The starting design is a nanobody that sits against one side of a DUF493 domain-containing protein from Desulfovibrionaceae. All structures and binding outcomes here come from computation, and none has been measured.

Target sequence: MLTDQALESLRKKLEECHEWPCRYMFKFIVPQEQSHQLCAVLDMMPACERASSSGKYVSITIEEKMSSPDEVVMIYQKASTVPGVLAL

Starting nanobody: DVQLVESGGGLVQAGGSLRVSCAASGRTSSLRAVGWFRQAPGKEREFVAAIRWNGDLGYYADSVKGRFTISRDSAKNTVYLQMNSLKPEDTAVYYCAAPDERRYYSARDAEDYDYWGQGTQVTVSS

Numbering runs sequentially along each chain, without an antibody scheme. The nanobody gathers around Met45, in a target loop, touching it with Ala33 of CDR1, Ala50, Arg52 and Tyr59 of CDR2, and Tyr105 and Ala107 of CDR3. Its Leu57 rests on the target helix at His36, Cys39 and Ala40, and its Tyr104 lies on strand residues Met25 and Thr61. Salt bridges join binder Lys65 and Arg108 to target Asp43, and binder Asp109 and Asp112 to target Arg23.

Each step edits the incumbent, meaning the best design so far.

## Step 1: R52Y + S106K + R108N

With R52Y + S106K + R108N in place, the target is predicted to be engaged worse than by the incumbent. Binder Arg52 packs on target Met45 and hydrogen-bonds to the Pro46 backbone, Ser106 bonds to target Glu64, and Arg108 pairs with target Asp43. The variant has no reliable pose, so its contacts are unknown. Replacing three polar partners at once may simply cost too much.

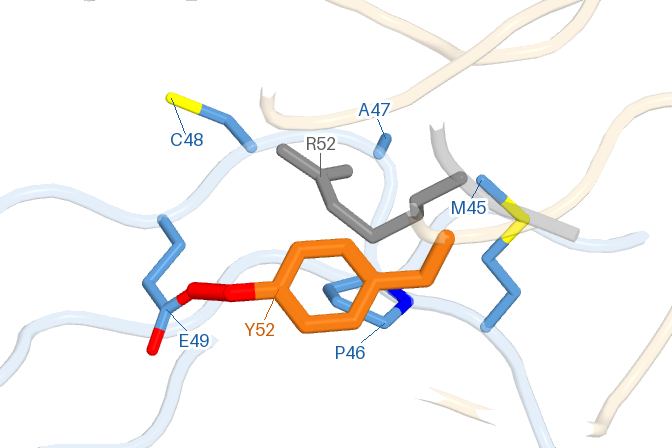
R52Y beside target Met45, Pro46 and Glu49, with the old side chain gray, the new one orange and the target's residues blue. The close-ups each come from a single predicted structure, whose polar contacts are dashed; the text follows the consensus of the predictions, so the two can differ.

## Step 2: Y59R + S106Y

Between the incumbent and Y59R + S106Y, the better predicted binder is the incumbent. The ring of binder Tyr59 covers target Asp43, Met44 and Met45. Arginine could in principle pair with that aspartate but offers less nonpolar surface, and tyrosine may crowd the spot where Ser106 meets target Glu64. No dependable pose emerges to confirm either idea.

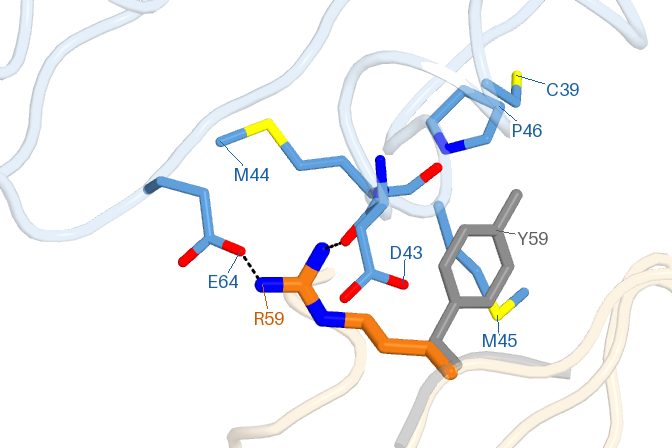
Y59R with target Asp43, Met44 and Met45.

## Step 3: R32Y + A107P

Carrying R32Y + A107P, the nanobody is expected to underperform the incumbent, and its placement is uncertain. Binder Arg32 only grazes target Ala47, while Ala107 lies against target Met45. Proline removes a backbone NH and restricts the chain, which might distort CDR3, though the tyrosine could also be responsible.

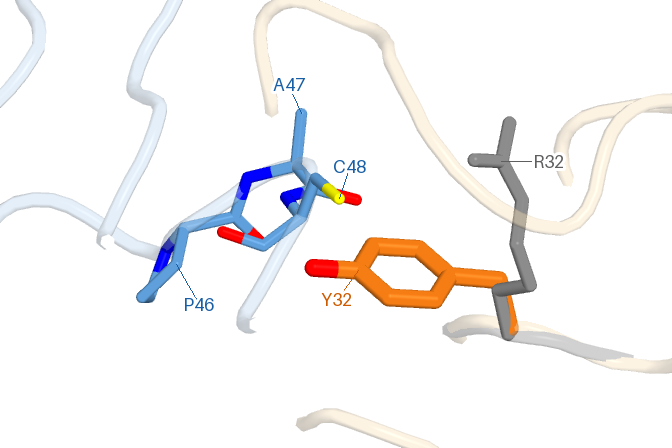
R32Y near target Pro46, Ala47 and Cys48, overlaid on the incumbent's pose.

## Step 4: A33V + I51Y + Y104W

With A33V + I51Y + Y104W, modelled binding is worse than the incumbent's. Every edit adds bulk: at Ala33, which touches target Met45; at Ile51, which just brushes it; and at Tyr104, over target Met25 and Thr61. Crowding is plausible, but without a trustworthy pose it cannot be located.

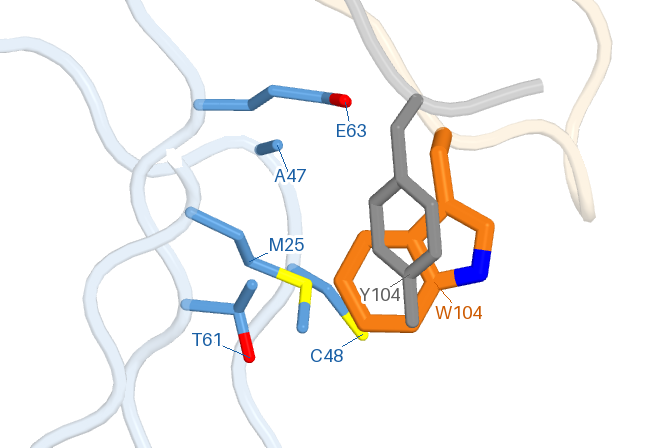
Y104W among target Met25, Ala47, Thr61 and Glu63.

## Step 5: I51S + R52N + D112Y

Of the incumbent and I51S + R52N + D112Y, the prediction favors the incumbent. The variant finds no settled position. Asparagine is probably too short to reproduce Arg52's contacts with target Met45 and Pro46, and tyrosine cannot replace Asp112's salt bridge to target Arg23. Position 51 usually faces a nanobody's core, so serine there may also loosen CDR2.

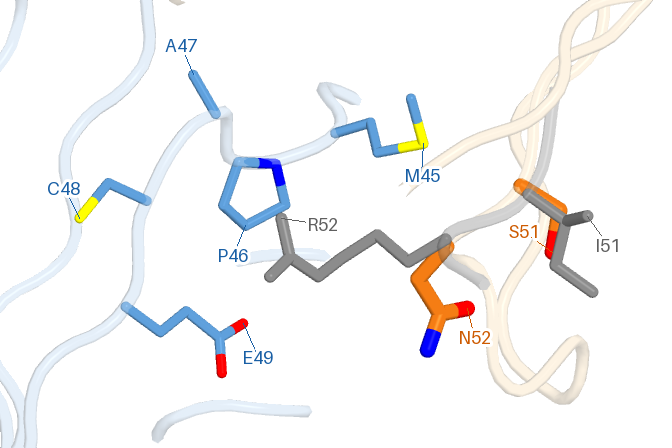
R52N and I51S near target Met45 and Pro46, overlaid on the incumbent's pose.

## Step 6: Y59I + R108Y + D112W

The Y59I + R108Y + D112W variant falls short of the incumbent in predicted binding. It gives up the ring lying along target Asp43 to Met45, along with the charges that pair with target Asp43 and Arg23. The modelling cannot place it confidently, and nothing suggests that the new, largely nonpolar side chains compensate.

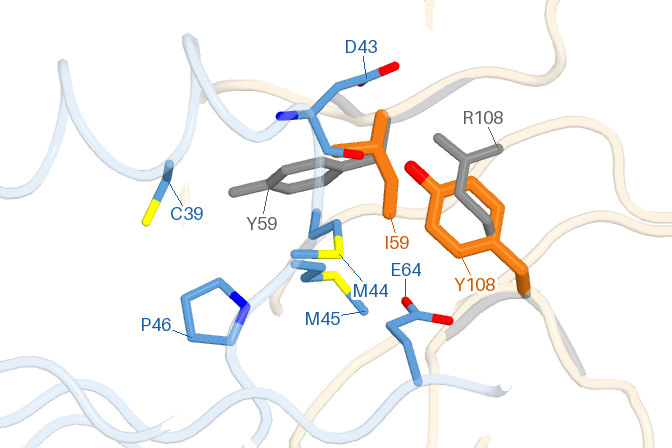
Y59I and R108Y around target Asp43, Met44 and Met45, overlaid on the incumbent's pose.

## Step 7: N54D + G58P + E101S

With N54D + G58P + E101S, the target is predicted to be held less well than by the incumbent, and the pose is unresolved. None of the original residues keeps a steady hold on the target, so contacts do not explain this. Swapping flexible glycine for proline could reshape CDR2 between Leu57 and Tyr59.

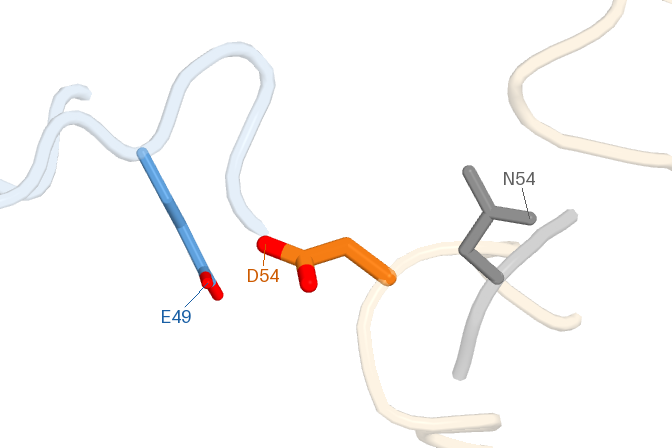
N54D and target Glu49, overlaid on the incumbent's pose.

## Step 8: R52G + Y104E + D109A

Set against R52G + Y104E + D109A, the incumbent is the better computed binder. Glycine strips away the side chain on target Met45, glutamate puts charge where a ring covers target Met25 and Thr61, and alanine removes a salt bridge to target Arg23. No firm pose results, and the effects cannot be separated.

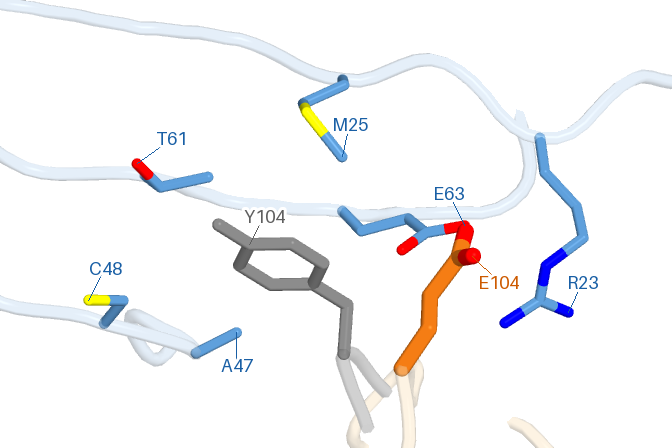
Y104E near target Met25, Thr61 and Glu63, overlaid on the incumbent's pose.

## Step 9: D56L + Y104R

Carrying D56L + Y104R, the design is predicted to bind worse than the incumbent, again without a credible pose. Binder Asp56 has no lasting target contact. Both charges have now been tried at 104, hinting that the patch around target Met25 and Thr61 prefers a neutral partner, although neither edit comes alone.

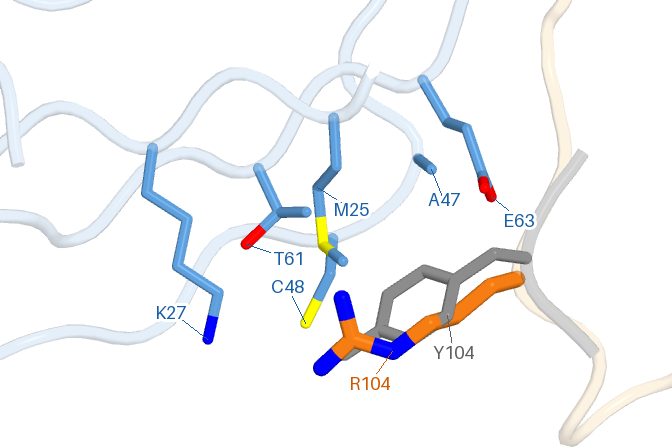
Y104R near target Met25, Lys27, Thr61 and Glu63.

## Step 10: R32F + A107V + D114P

With R32F + A107V + D114P, predicted engagement drops below the incumbent's. Binder Arg32 is marginal at target Ala47, Ala107 touches target Met45, and Asp114 makes no steady contact. Valine branches close to the backbone and might fit awkwardly, but the pose is too uncertain to single out a cause.

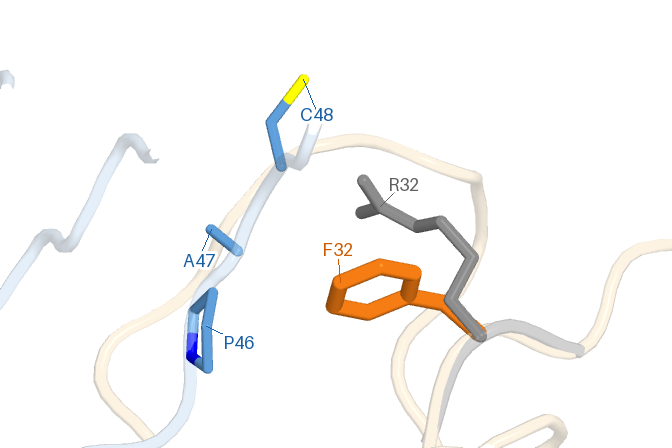
R32F near target Pro46, Ala47 and Cys48, overlaid on the incumbent's pose.

## Step 11: S106T + D109L

Of the incumbent and S106T + D109L, the better predicted binder is the variant. Where Ser106 bonds to target Glu64, Thr106 packs on that residue and hydrogen-bonds to the backbone of target Glu63. Leu109 trades aspartate's salt bridge with target Arg23 for packing on target Lys65, whose long hydrocarbon stem suits leucine.

The added packing seems to outweigh both the lost bridge and a new close approach of like charges, binder Asp112 and target Glu63. Both edits carry forward.

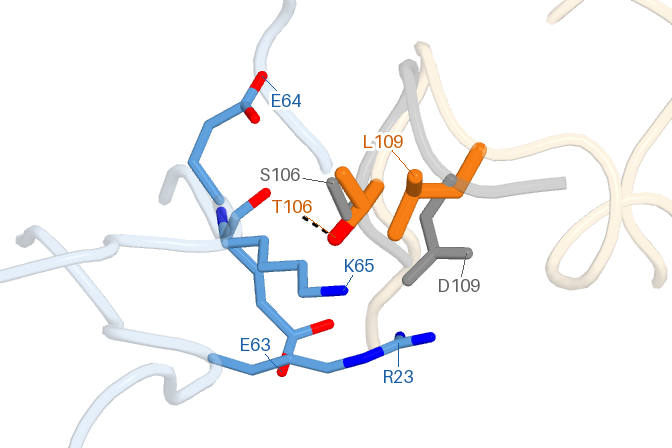
S106T and D109L with target Arg23, Glu63, Glu64 and Lys65.

## Step 12: R52I + L57V + Y59F

The R52I + L57V + Y59F variant is predicted to underperform the new incumbent by a wide margin, with no reliable pose. In the incumbent, Arg52 spans target Met45, Pro46 and Glu49, Leu57 reaches target Cys39 and Ala40, and Tyr59 covers target Asp43 to Met45. Each replacement is smaller, so CDR2 may lose reach as well as polar groups.

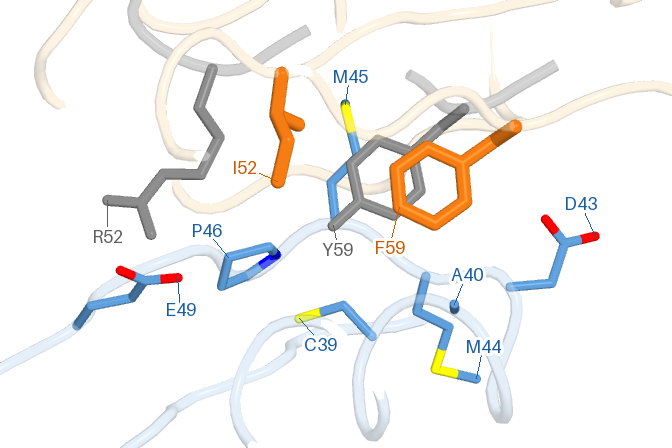
Y59F and R52I with target Asp43, Met45, Pro46 and Glu49.

## Step 13: Y59F + R103K + L109V

With Y59F + R103K + L109V, modelled binding is far worse than the incumbent's, and the variant cannot be placed with confidence. Binder Arg103 only skims target Ala47, and valine may fall short of target Lys65, which Leu109 reaches. Y59F appears in two large drops running, suggesting that the tyrosine hydroxyl matters, though the contacts show only packing for Tyr59.

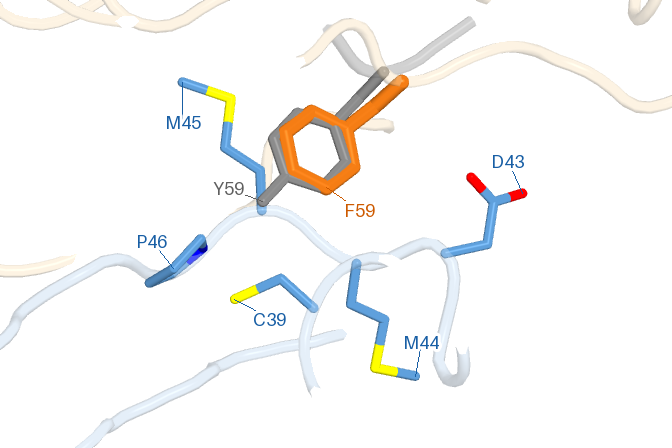
Y59F beside target Asp43, Met44 and Met45.

## Step 14: T106S + A107P + L109D

Between the incumbent and T106S + A107P + L109D, the incumbent is expected to bind better. The variant, which lacks a clear pose, amounts to the starting design plus A107P. It gives back the residues that pack on target Glu64 and Lys65 and puts proline at the Met45 contact, so the reversions alone might account for the result.

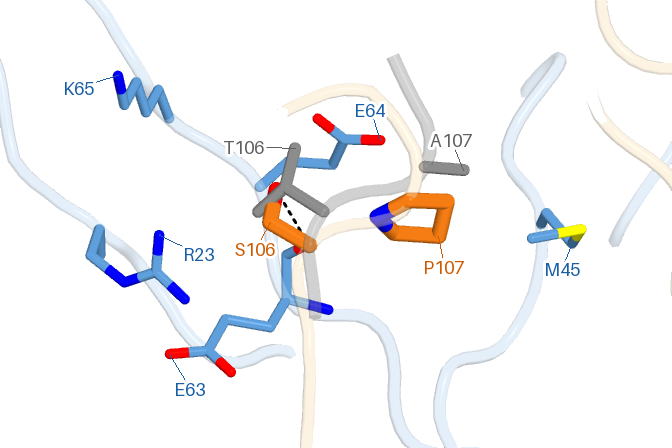
T106S and A107P with target Met45, Glu63 and Glu64.

## Step 15: N54S + E101K + A107Y

Carrying N54S + E101K + A107Y, the nanobody outperforms the incumbent in predicted binding. Ala107 touches only target Met45, whereas Tyr107 packs on Met44 as well and hydrogen-bonds to the Asp43 backbone. An aromatic ring suits methionine, and the hydroxyl offers a polar anchor.

Around it, binder Arg108 lets go of target Asp43, Thr106 bonds to target Arg23, and Arg102 pairs with target Glu63 while nearing the like-charged Arg23. Ser54 and Lys101, like their predecessors, make no steady contact. Tyrosine is thus the likeliest contributor, though it is not isolated. All three edits carry forward.

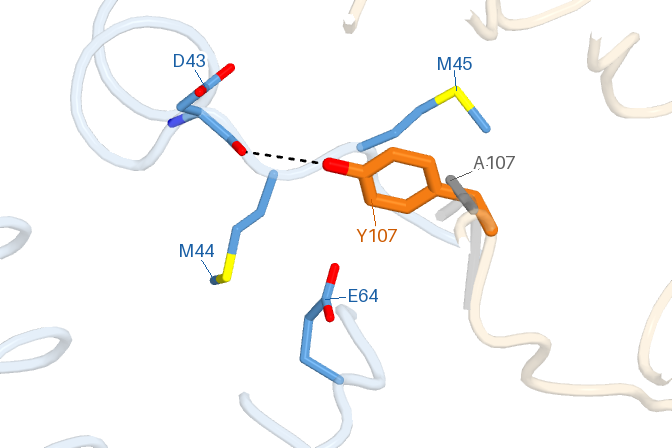
A107Y against target Asp43, Met44 and Met45.

## Step 16: R32N + Y104I + D114P

With R32N + Y104I + D114P, the target is predicted to be engaged better than by the incumbent. Asn32 turns a glancing touch into a hydrogen bond with the backbone of target Ala47. Ile104 keeps tyrosine's packing on target Thr61 and Glu63 but exchanges Met25 and Cys48 for Ala47, so a compact nonpolar residue appears sufficient. Position 114 still has no steady contact.

Binder Arg52 gains a salt bridge to target Glu49, and Glu111 gains one to target Arg23. Arg102 loses both its Glu63 bridge and its unfavorable approach to Arg23, and Thr106 releases Arg23. The edits share the credit and all carry forward.

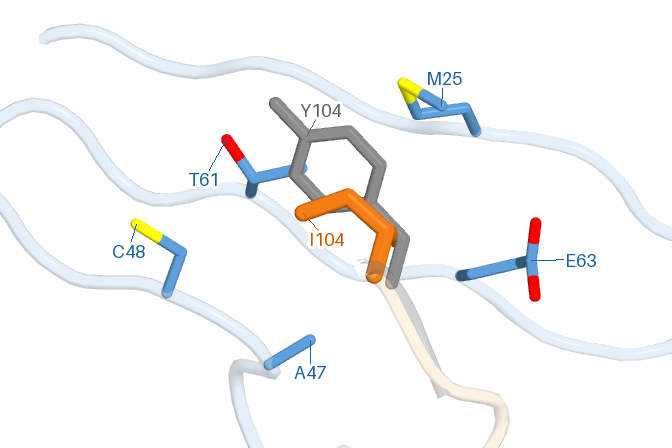
Y104I with target Met25, Ala47, Thr61 and Glu63.

## Step 17: I51Y + D112I

Of the incumbent and I51Y + D112I, the incumbent is by far the better predicted binder. Isoleucine would relieve Asp112's repulsion from target Glu63, but it also forfeits the salt bridge to target Arg23. Tyrosine at 51, a position that hardly meets target Met45, may disturb the nanobody's own packing. With no dependable pose, either could be the cause.

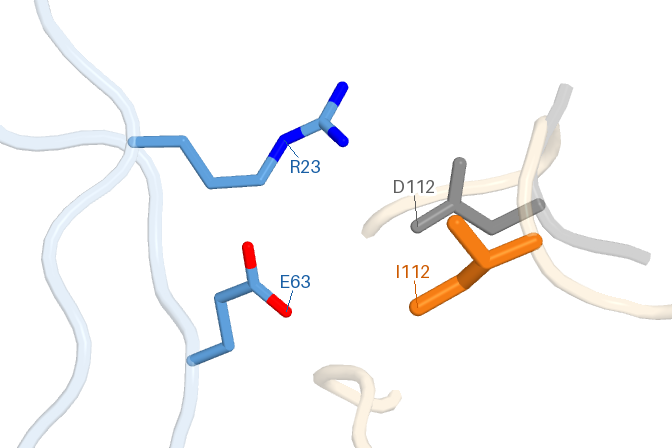
D112I beside target Arg23 and Glu63.

## The resulting design

The overall best comes from step 16 and carries R32N + N54S + E101K + Y104I + S106T + A107Y + D109L + D114P. It is predicted to bind far better than the start, with a confidently modelled interface.

Final sequence: DVQLVESGGGLVQAGGSLRVSCAASGRTSSLNAVGWFRQAPGKEREFVAAIRWSGDLGYYADSVKGRFTISRDSAKNTVYLQMNSLKPEDTAVYYCAAPDKRRIYTYRLAEDYPYWGQGTQVTVSS

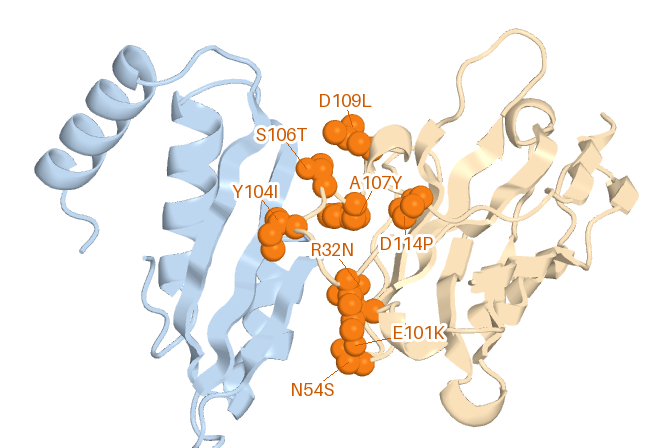
The whole final complex, with the target pale blue, the binder pale orange and side chains that differ from the start as orange spheres.

## What this target wants

The predictions favor a close wrap around target Met45: small alanines at binder 33 and 50, tyrosines at 59 and 107, and arginine at 52, which also reaches Pro46 and Glu49. Leu57 covers the adjoining helix. Along the target's strands, they favor asparagine at 32 for the Ala47 backbone, compact nonpolar isoleucine at 104, Tyr105 on Ala47, and threonine at 106 against Glu63 and Glu64.

Complementary charges complete the modelled interface. Binder Glu111 and Asp112 meet target Arg23, binder Lys65 meets Asp43, and Arg108 ends up paired with Glu64. Leucine at 109 arrives with a predicted gain, although its packing does not persist in the final model.

The predictions disfavor variants that replace Ile51, Arg52, Tyr59 or Asp112, put a charge at 104, or put proline at 107. Since these edits always come with others, treat them as cautions about combinations, with no single edit established as the cause.